Biochemist: A threonine at the end of a helix stands out in this site, with greasy binder side chains gathered around it. It belongs to the target, a baseplate J/gp47 family protein from Paenibacillus larvae.

The target sequence is MDPEKNNGKGIGWAPIGHAVTIKAVSSVTINIKTMLTLDRGVTIGQVEDEIKQAVYEYLFSLRKAWEVEERLIVRISQIEARILTVKGIADIANTRINESPTNLELNTEEIPMFGGIIYE

The starting design, a helical minibinder, is NSSSERARLAMAEYLLPLVEGLGLPVEEIERLLERPDLNGEEMEDILDFLFEQLSKYVSDEEFLRIMREVVREAREKAREIEAAEQ

Structure prediction before any mutation:
């Protein structure tokens, strides 16, 4: 978590009434556990980098939206849909975010950070 | 590669009328998709937008059902294009 990160790209600027104040943000690490069905002849090692990229890009899109949203929600359905776009994956089920089978609602001032993915 | 790019374009093209059917303005996205110089990062931004907009107006279950169909259609279209190029 980098509460004093200040690289000038709109982080730390949130609308609060009539004034913009520089605010600290908290990073919430997102760890994913999921069950994949792979296409015939495909191994997890062949697709793992693309899976991680797909999840990273989703979480990054939420961080880009942070400046204008009250709260971010990390949605299981979005994670699953983006992983499904990876060639070699036939299906996905039983996805959890930080051990929970429900969407994760972040508090205000919280942004998501990709942690890792475990495959069951 | 060009197969992956074709599949992504097909996904966007399938999603666009669904988002338009929700009453959202999509004319700017349509114009962007027709650009011959559309790069991969721009394509991912378009897909992110379409995913987010659709997910706001359908249940999580319906969103995933739609995405399974979109992926299936996009893969089939990419395969047809590859076969025609031989």
């Amino acid at each position: 978590m980098d509460p004093e990160k200040n690289n000038g790209k709109g982080i730390g600027w949130a609308p609060i009434g009539h004034a913009v104040t520089i605010k600290a943000v908290s990073s919430v690490t997102i760890n994913i556990k999921t069950m994949l069905t792979l296409d015939r002849g495909v191994t997890i090692g062949q697709v793992e980098d693309e899976i991680k990229q797909a999840v990273y890009e989703y979480l990054f899109s939420l961080r880009k939206a942070w400046e204008v949203e009250e709260r971010l929600i990390v949605r299981i359905s979005q994670i699953e849909a983006r992983i499904l776009t990876v060639k070699g994956i036939a299906d996905i089920a039983n996805t959890r975010i930080n051990e929970s089978p429900t969407n994760l609602e972040l508090n205000t001032e919280e942004i998501p950070m990709f942690g890792g993915i475990i495959y069951e | 590669n060009s197969s992956s790019e074709r599949a992504r374009l097909a996904m966007a093209e399938y999603l666009l009328p669904l988002v338009e059917g929700l009453g959202l303005p999509v004319e700017e996205i349509e114009r962007l998709l027709e650009r011959p110089d559309l790069n991969g990062e721009e394509m991912e931004d378009i897909l992110d937008f379409l995913f987010e907009q659709l997910s706001k107006y359908v249940s999580d279950e319906e969103f995933l059902r739609i995405m399974r169909e979109v992926v299936r259609e996009a893969r089939e279209k990419a395969r047809e294009i590859e076969a025609a190029e031989q």

How do they meet?

Structural biologist: The binder's third and fourth helices cover the target helix that ends at that threonine, Thr85, and reach the neighbouring loops and strand. All structures and effects here are computed predictions, judged at the interface, rather than measurements.

Biochemist: What does Glu44→Asp do to the binder?

Structural biologist: Predicted affinity decreases. Glu44, in the third helix, lies near the target's like-charged Glu57. Aspartate keeps that charge and favors helices less, which may explain why no reliable pose emerges.

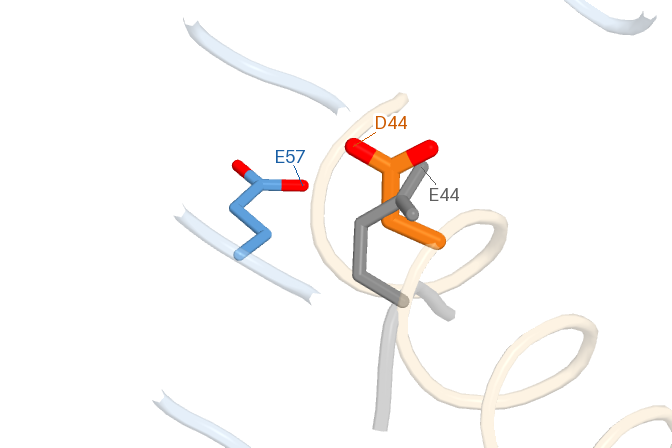
Glu44→Asp near target Glu57, with the old side chain gray, the new one orange and target residues blue. Throughout, dashed lines are the polar contacts of just the one model drawn; the text follows the consensus of the predictions, so the two can differ.

Biochemist: And Phe51→Leu + Arg68→Trp + Arg75→Asp?

Structural biologist: It is predicted to bind far worse, with its placement uncertain. In the starting design, Phe51 rests against target Arg82 and Thr85. On the fourth helix, Arg68 forms a salt bridge with target Asp91 and a hydrogen bond to the Ile92 backbone. Binder Arg75 hydrogen-bonds to the backbone of target Leu84, Val86 and Ile89, whose carbonyls would probably repel aspartate. Any of these mutations could be responsible.

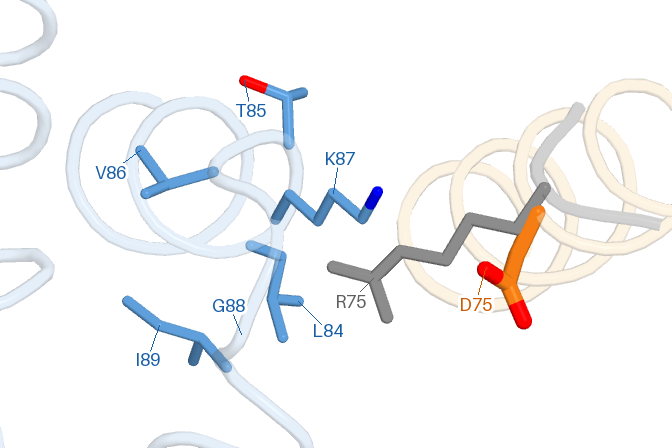
Arg75→Asp overlaid on the earlier pose, beside target Leu84 through Ile89.

Biochemist: What about Glu52→Ala + Phe63→Gln + Arg68→Met?

Structural biologist: This variant is greatly inferior by the score and has no dependable pose. Glu52 only grazes target Gln78, but Phe63, in the fourth helix, covers target Ser77, Gln78 and Ala81. Glutamine likely covers that patch poorly, and methionine cannot form Arg68's salt bridge.

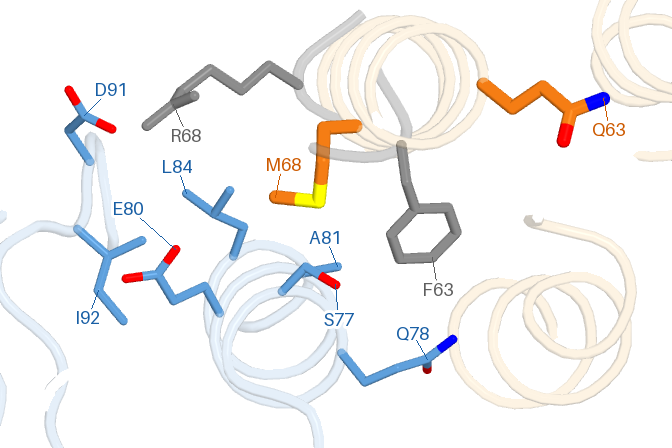
Arg68→Met and Phe63→Gln on the earlier pose, with target Ser77, Gln78, Ala81 and Asp91.

Biochemist: How does Asp48→Asn + Phe51→Trp fare?

Structural biologist: Predicted affinity decreases sharply, and the docking becomes uncertain. Asparagine removes the charge that pairs binder Asp48 with target Arg82, while tryptophan may be too bulky one helical turn away. The two effects cannot be separated.

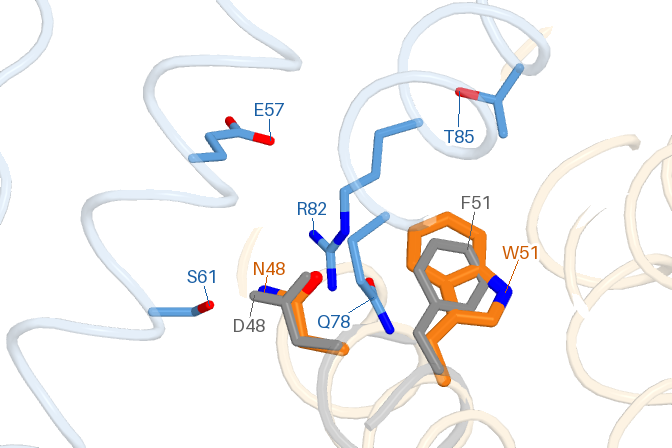
Phe51→Trp and Asp48→Asn on the earlier pose, near target Gln78, Arg82 and Thr85.

Biochemist: Phe51→Ile + Arg75→Thr?

Structural biologist: The pair is predicted to bind much worse, without a trustworthy pose. Isoleucine lacks the flat ring that lies against target Arg82 and Thr85, and threonine is probably too short to reach the backbone that binder Arg75 holds.

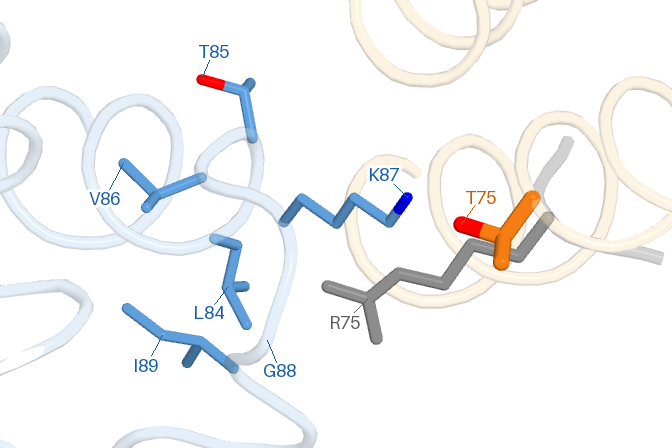
Arg75→Thr beside target Leu84, Val86 and Ile89.

Biochemist: What happens with Met11→Gln + Phe51→Tyr + Asp60→Arg?

Structural biologist: Predicted affinity decreases steeply, and no firm arrangement emerges. Met11, from the first helix, touches target Thr85, so glutamine there and tyrosine at 51 both add polarity near that residue. Asp60, in the fourth helix, pairs with the target's own Arg75, touches its Ser77 and hydrogen-bonds to its Asn103. Reversing that charge plausibly turns attraction into repulsion.

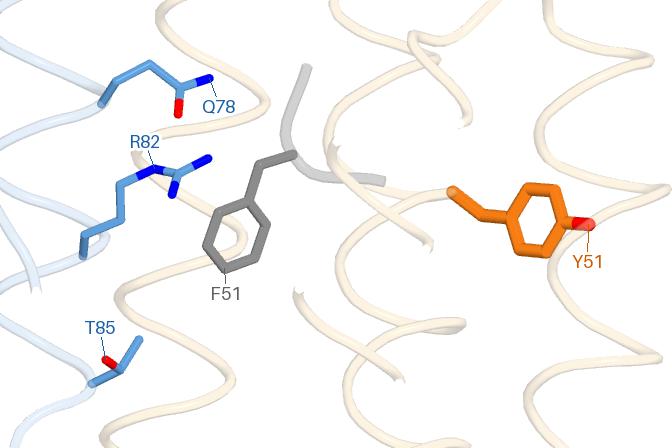
Phe51→Tyr on the earlier pose, with target Gln78, Arg82 and Thr85.

Biochemist: And Glu44→Asp + Leu64→Asn?

Structural biologist: By the score it is far inferior, and its pose is unresolved. Leu64, in the fourth helix, lies against target Glu80 and Ala81. Glu44→Asp alone costs less, so losing this hydrophobic contact probably adds to the damage.

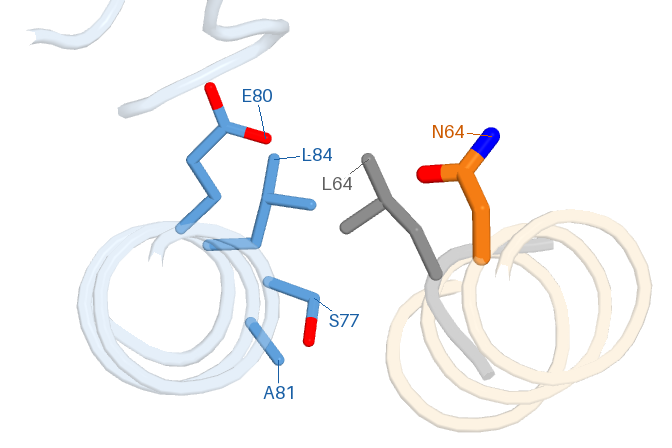
Leu64→Asn on the earlier pose, near target Glu80 and Ala81.

Biochemist: What does Arg31→Ala do?

Structural biologist: It is predicted to bind worse, and the pose loses certainty. Arg31 sits in the binder's second helix with no lasting target contact, so the interface doesn't explain this.

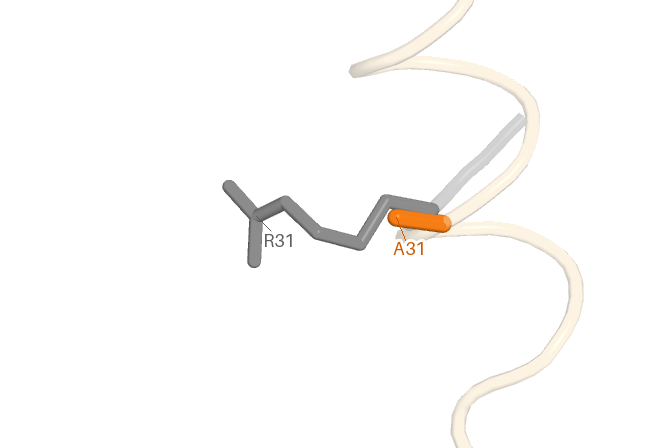
Arg31→Ala on the earlier pose, with no target residue close enough to draw.

Biochemist: How about Phe51→Val + Glu52→Met + Met67→Pro?

Structural biologist: Predicted affinity decreases greatly, leaving no credible pose. Valine offers target Arg82 and Thr85 less surface than Phe51, and methionine replaces a marginal contact with target Gln78. Proline removes Met67's cover over target Ala81 and may also kink the fourth helix.

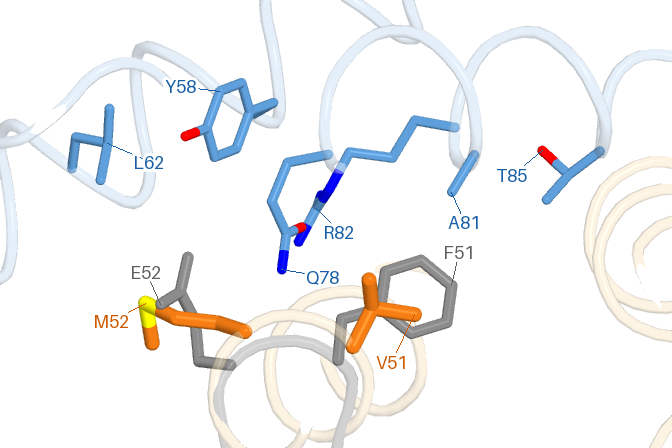
Glu52→Met and Phe51→Val on the earlier pose, near target Gln78, Arg82 and Thr85.

Biochemist: Ser55→Leu?

Structural biologist: That alone is predicted to bind far worse, with no settled placement. Ser55, in the third helix, hydrogen-bonds to target Gln78. Leucine has no hydroxyl and needs more room, so this spot appears to suit something small and polar.

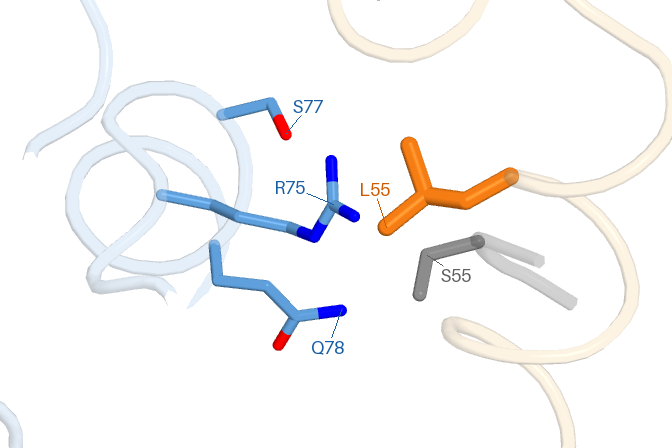
Ser55→Leu beside target Arg75, Ser77 and Gln78.

Biochemist: What comes of Asp60→His + Leu64→Arg + Val71→Leu?

Structural biologist: The variant is much inferior by the score, and its docking is unreliable. Histidine gives up the negative charge facing target Arg75. Arginine might pair with target Glu80, but brings charge beside Ala81. Leucine could crowd the place where Val71 meets target Leu84 and Thr85.

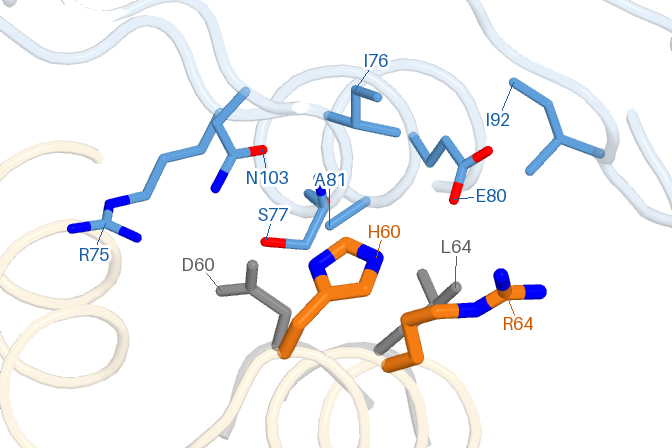
Asp60→His and Leu64→Arg on the earlier pose, with target Arg75, Glu80, Ala81 and Asn103.

Biochemist: And Val26→Glu + Gln53→Asn + Lys77→Arg?

Structural biologist: Predicted affinity increases, and this replaces the start as the working design. These positions, in the binder's second, third and fourth helices, make no persistent target contact before or after. Elsewhere, Phe51 gains contact with target Ala81 and Arg68 with target Leu84, while Asp48 loses its salt bridge to target Arg82. The binder may be seated a little differently, but no single mutation can take the credit.

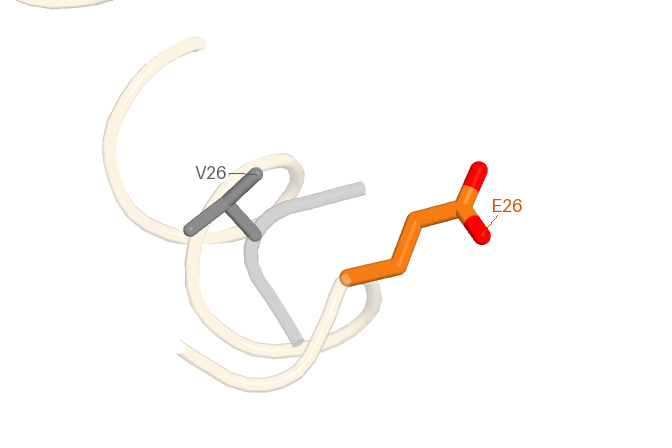
Val26→Glu, with the old binder overlaid on the new pose and no target residue near enough to draw.

Biochemist: What about Leu47→Phe + Arg68→Tyr + Glu82→Lys?

Structural biologist: It is predicted to bind much worse than the working design, with no convincing pose. Leu47, in the third helix, touches target Thr85, and binder Glu82 just brushes target Lys87, which a lysine might repel. Tyrosine cannot reproduce Arg68's salt bridge to target Asp91, another plausible cost.

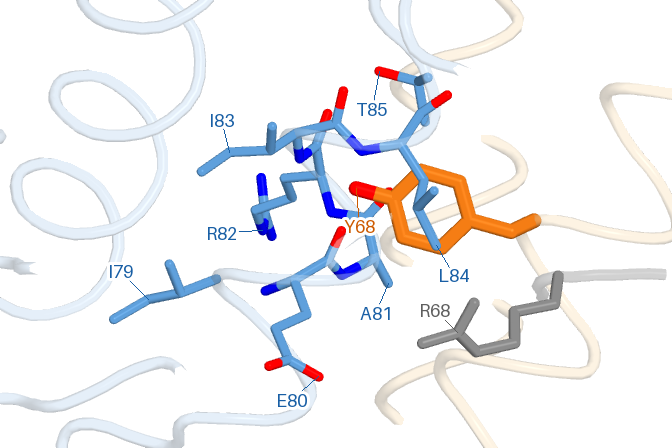
Arg68→Tyr on the earlier pose, beside target Glu80, Ala81 and Leu84.

Biochemist: Glu42→Gly + Leu47→Phe?

Structural biologist: This is superior by the score, so both mutations join the working design. Position 42 has no regular target contact either way. Phe47 meets target Thr85 as leucine did, perhaps covering it more broadly, though the gain could come from either mutation. The previous variant's loss therefore probably owes more to its other changes.

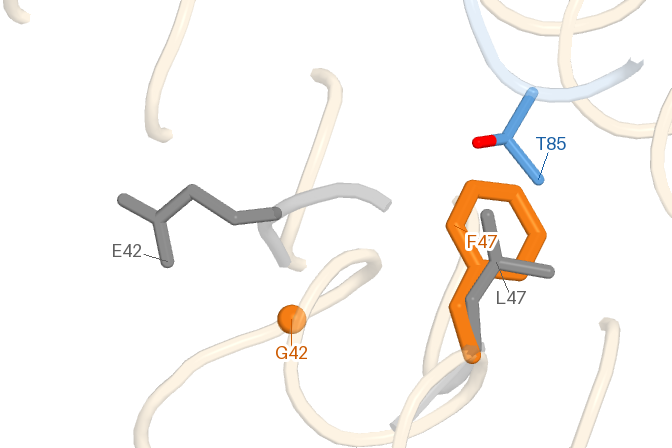
Leu47→Phe and Glu42→Gly, with target Thr85.

Biochemist: What does Ile29→Phe do?

Structural biologist: Predicted affinity increases, and the working design takes on Phe29. Neither side chain at this second-helix position stays in touch with the target. Better packing within the binder is possible, but the contacts don't account for the gain.

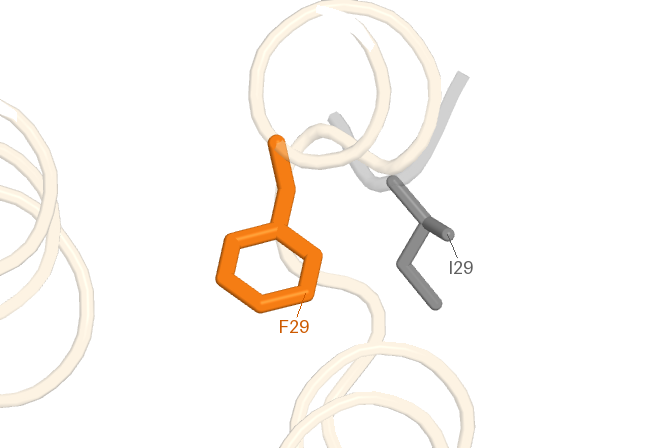
Ile29→Phe, with the old binder laid over the new pose and no target residue within drawing range.

Biochemist: How does Phe51→Trp + Leu64→Phe + Val71→Thr compare?

Structural biologist: It is far inferior by the score, with its position on the target in doubt. In the working design, Phe51 lies against target Ala81, Arg82 and Thr85 and makes a backbone hydrogen bond with Gln78. Larger rings at 51 and 64 may crowd the target helix, while threonine puts a hydroxyl against target Leu84.

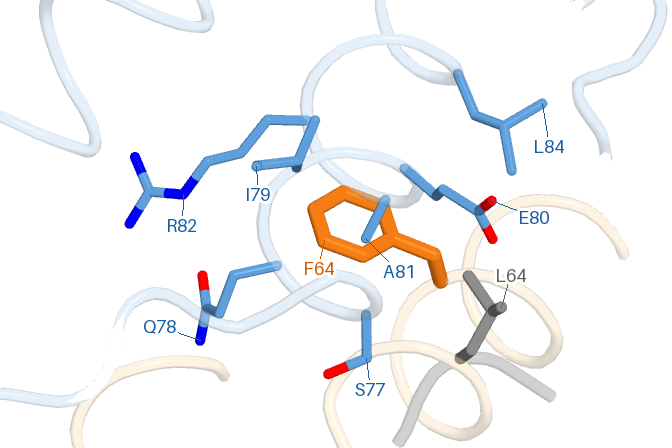
Leu64→Phe on the earlier pose, along target Ser77, Glu80, Ala81 and Leu84.

Biochemist: And Arg68→Asn?

Structural biologist: Predicted affinity decreases drastically, and no secure pose remains. Here Arg68 is the only residue changed. It touches target Leu84, pairs with Asp91 and hydrogen-bonds to the Ile92 backbone. That seems to need both length and positive charge, a combination also missing from tryptophan, methionine and tyrosine.

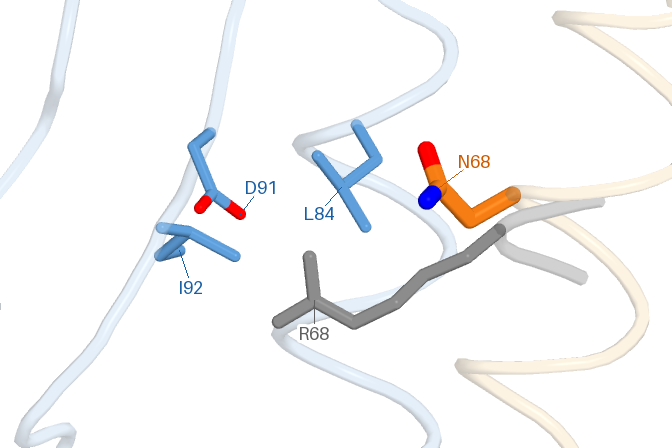
Arg68→Asn on the earlier pose, with target Leu84, Asp91 and Ile92.

Biochemist: What about Leu64→Met?

Structural biologist: It is predicted to bind far worse. Methionine keeps the contacts with target Glu80 and Ala81 and adds Ser77. However, Ser55 and the Phe51 backbone lose their hydrogen bonds to target Gln78, and Phe51 trades contact with Thr85 for contact with Gln78. Leucine's particular shape may keep the binder properly seated, which also fits the losses in variants carrying asparagine, arginine or phenylalanine here.

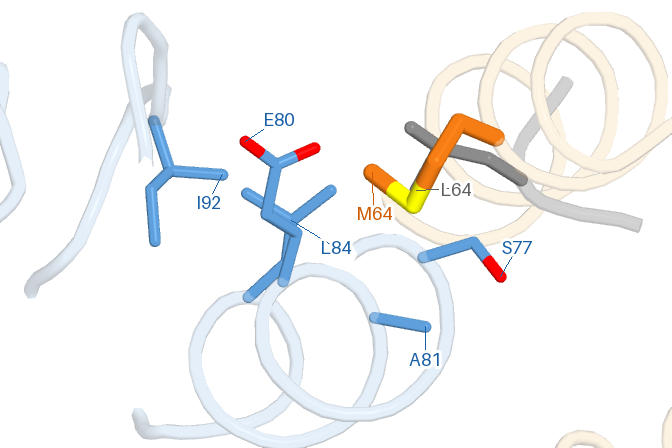
Leu64→Met beside target Ser77, Glu80 and Ala81.

Biochemist: Which design comes out best overall?

Structural biologist: The one carrying Val26→Glu + Ile29→Phe + Glu42→Gly + Leu47→Phe + Gln53→Asn + Lys77→Arg. It is predicted to bind far better than the start, with a confidently modelled interface.

Its sequence is NSSSERARLAMAEYLLPLVEGLGLPEEEFERLLERPDLNGEGMEDIFDFLFENLSKYVSDEEFLRIMREVVREARERAREIEAAEQ

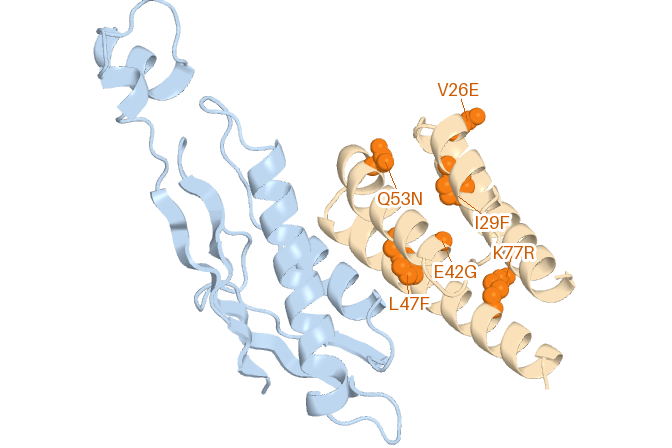
The final complex, target pale blue and binder pale orange, with side chains that differ from the start as orange spheres.

Biochemist: So what does this target want from a binder?

Structural biologist: The predictions favor a closely fitted hydrophobic face over target Ala81, Leu84 and Thr85, supplied by Phe47, Phe51, Phe63, Leu64, Met67 and Val71. Around it they favor a small hydrogen-bonding residue at 55 for target Gln78, an acid at 60 for target Arg75, and arginines at 68 and 75 for target Asp91 and the nearby backbone. The evidence is most direct for Ser55, Leu64 and Arg68, each changed alone; the rest comes from contacts and combined mutations.

They argue against resizing the central side chains, making them polar, putting proline in the fourth helix, or removing or reversing the charges at 60, 68 and 75. Apart from Phe47, the retained mutations lie outside the contact surface, so the predictions favor preserving that face while exploring the scaffold behind it.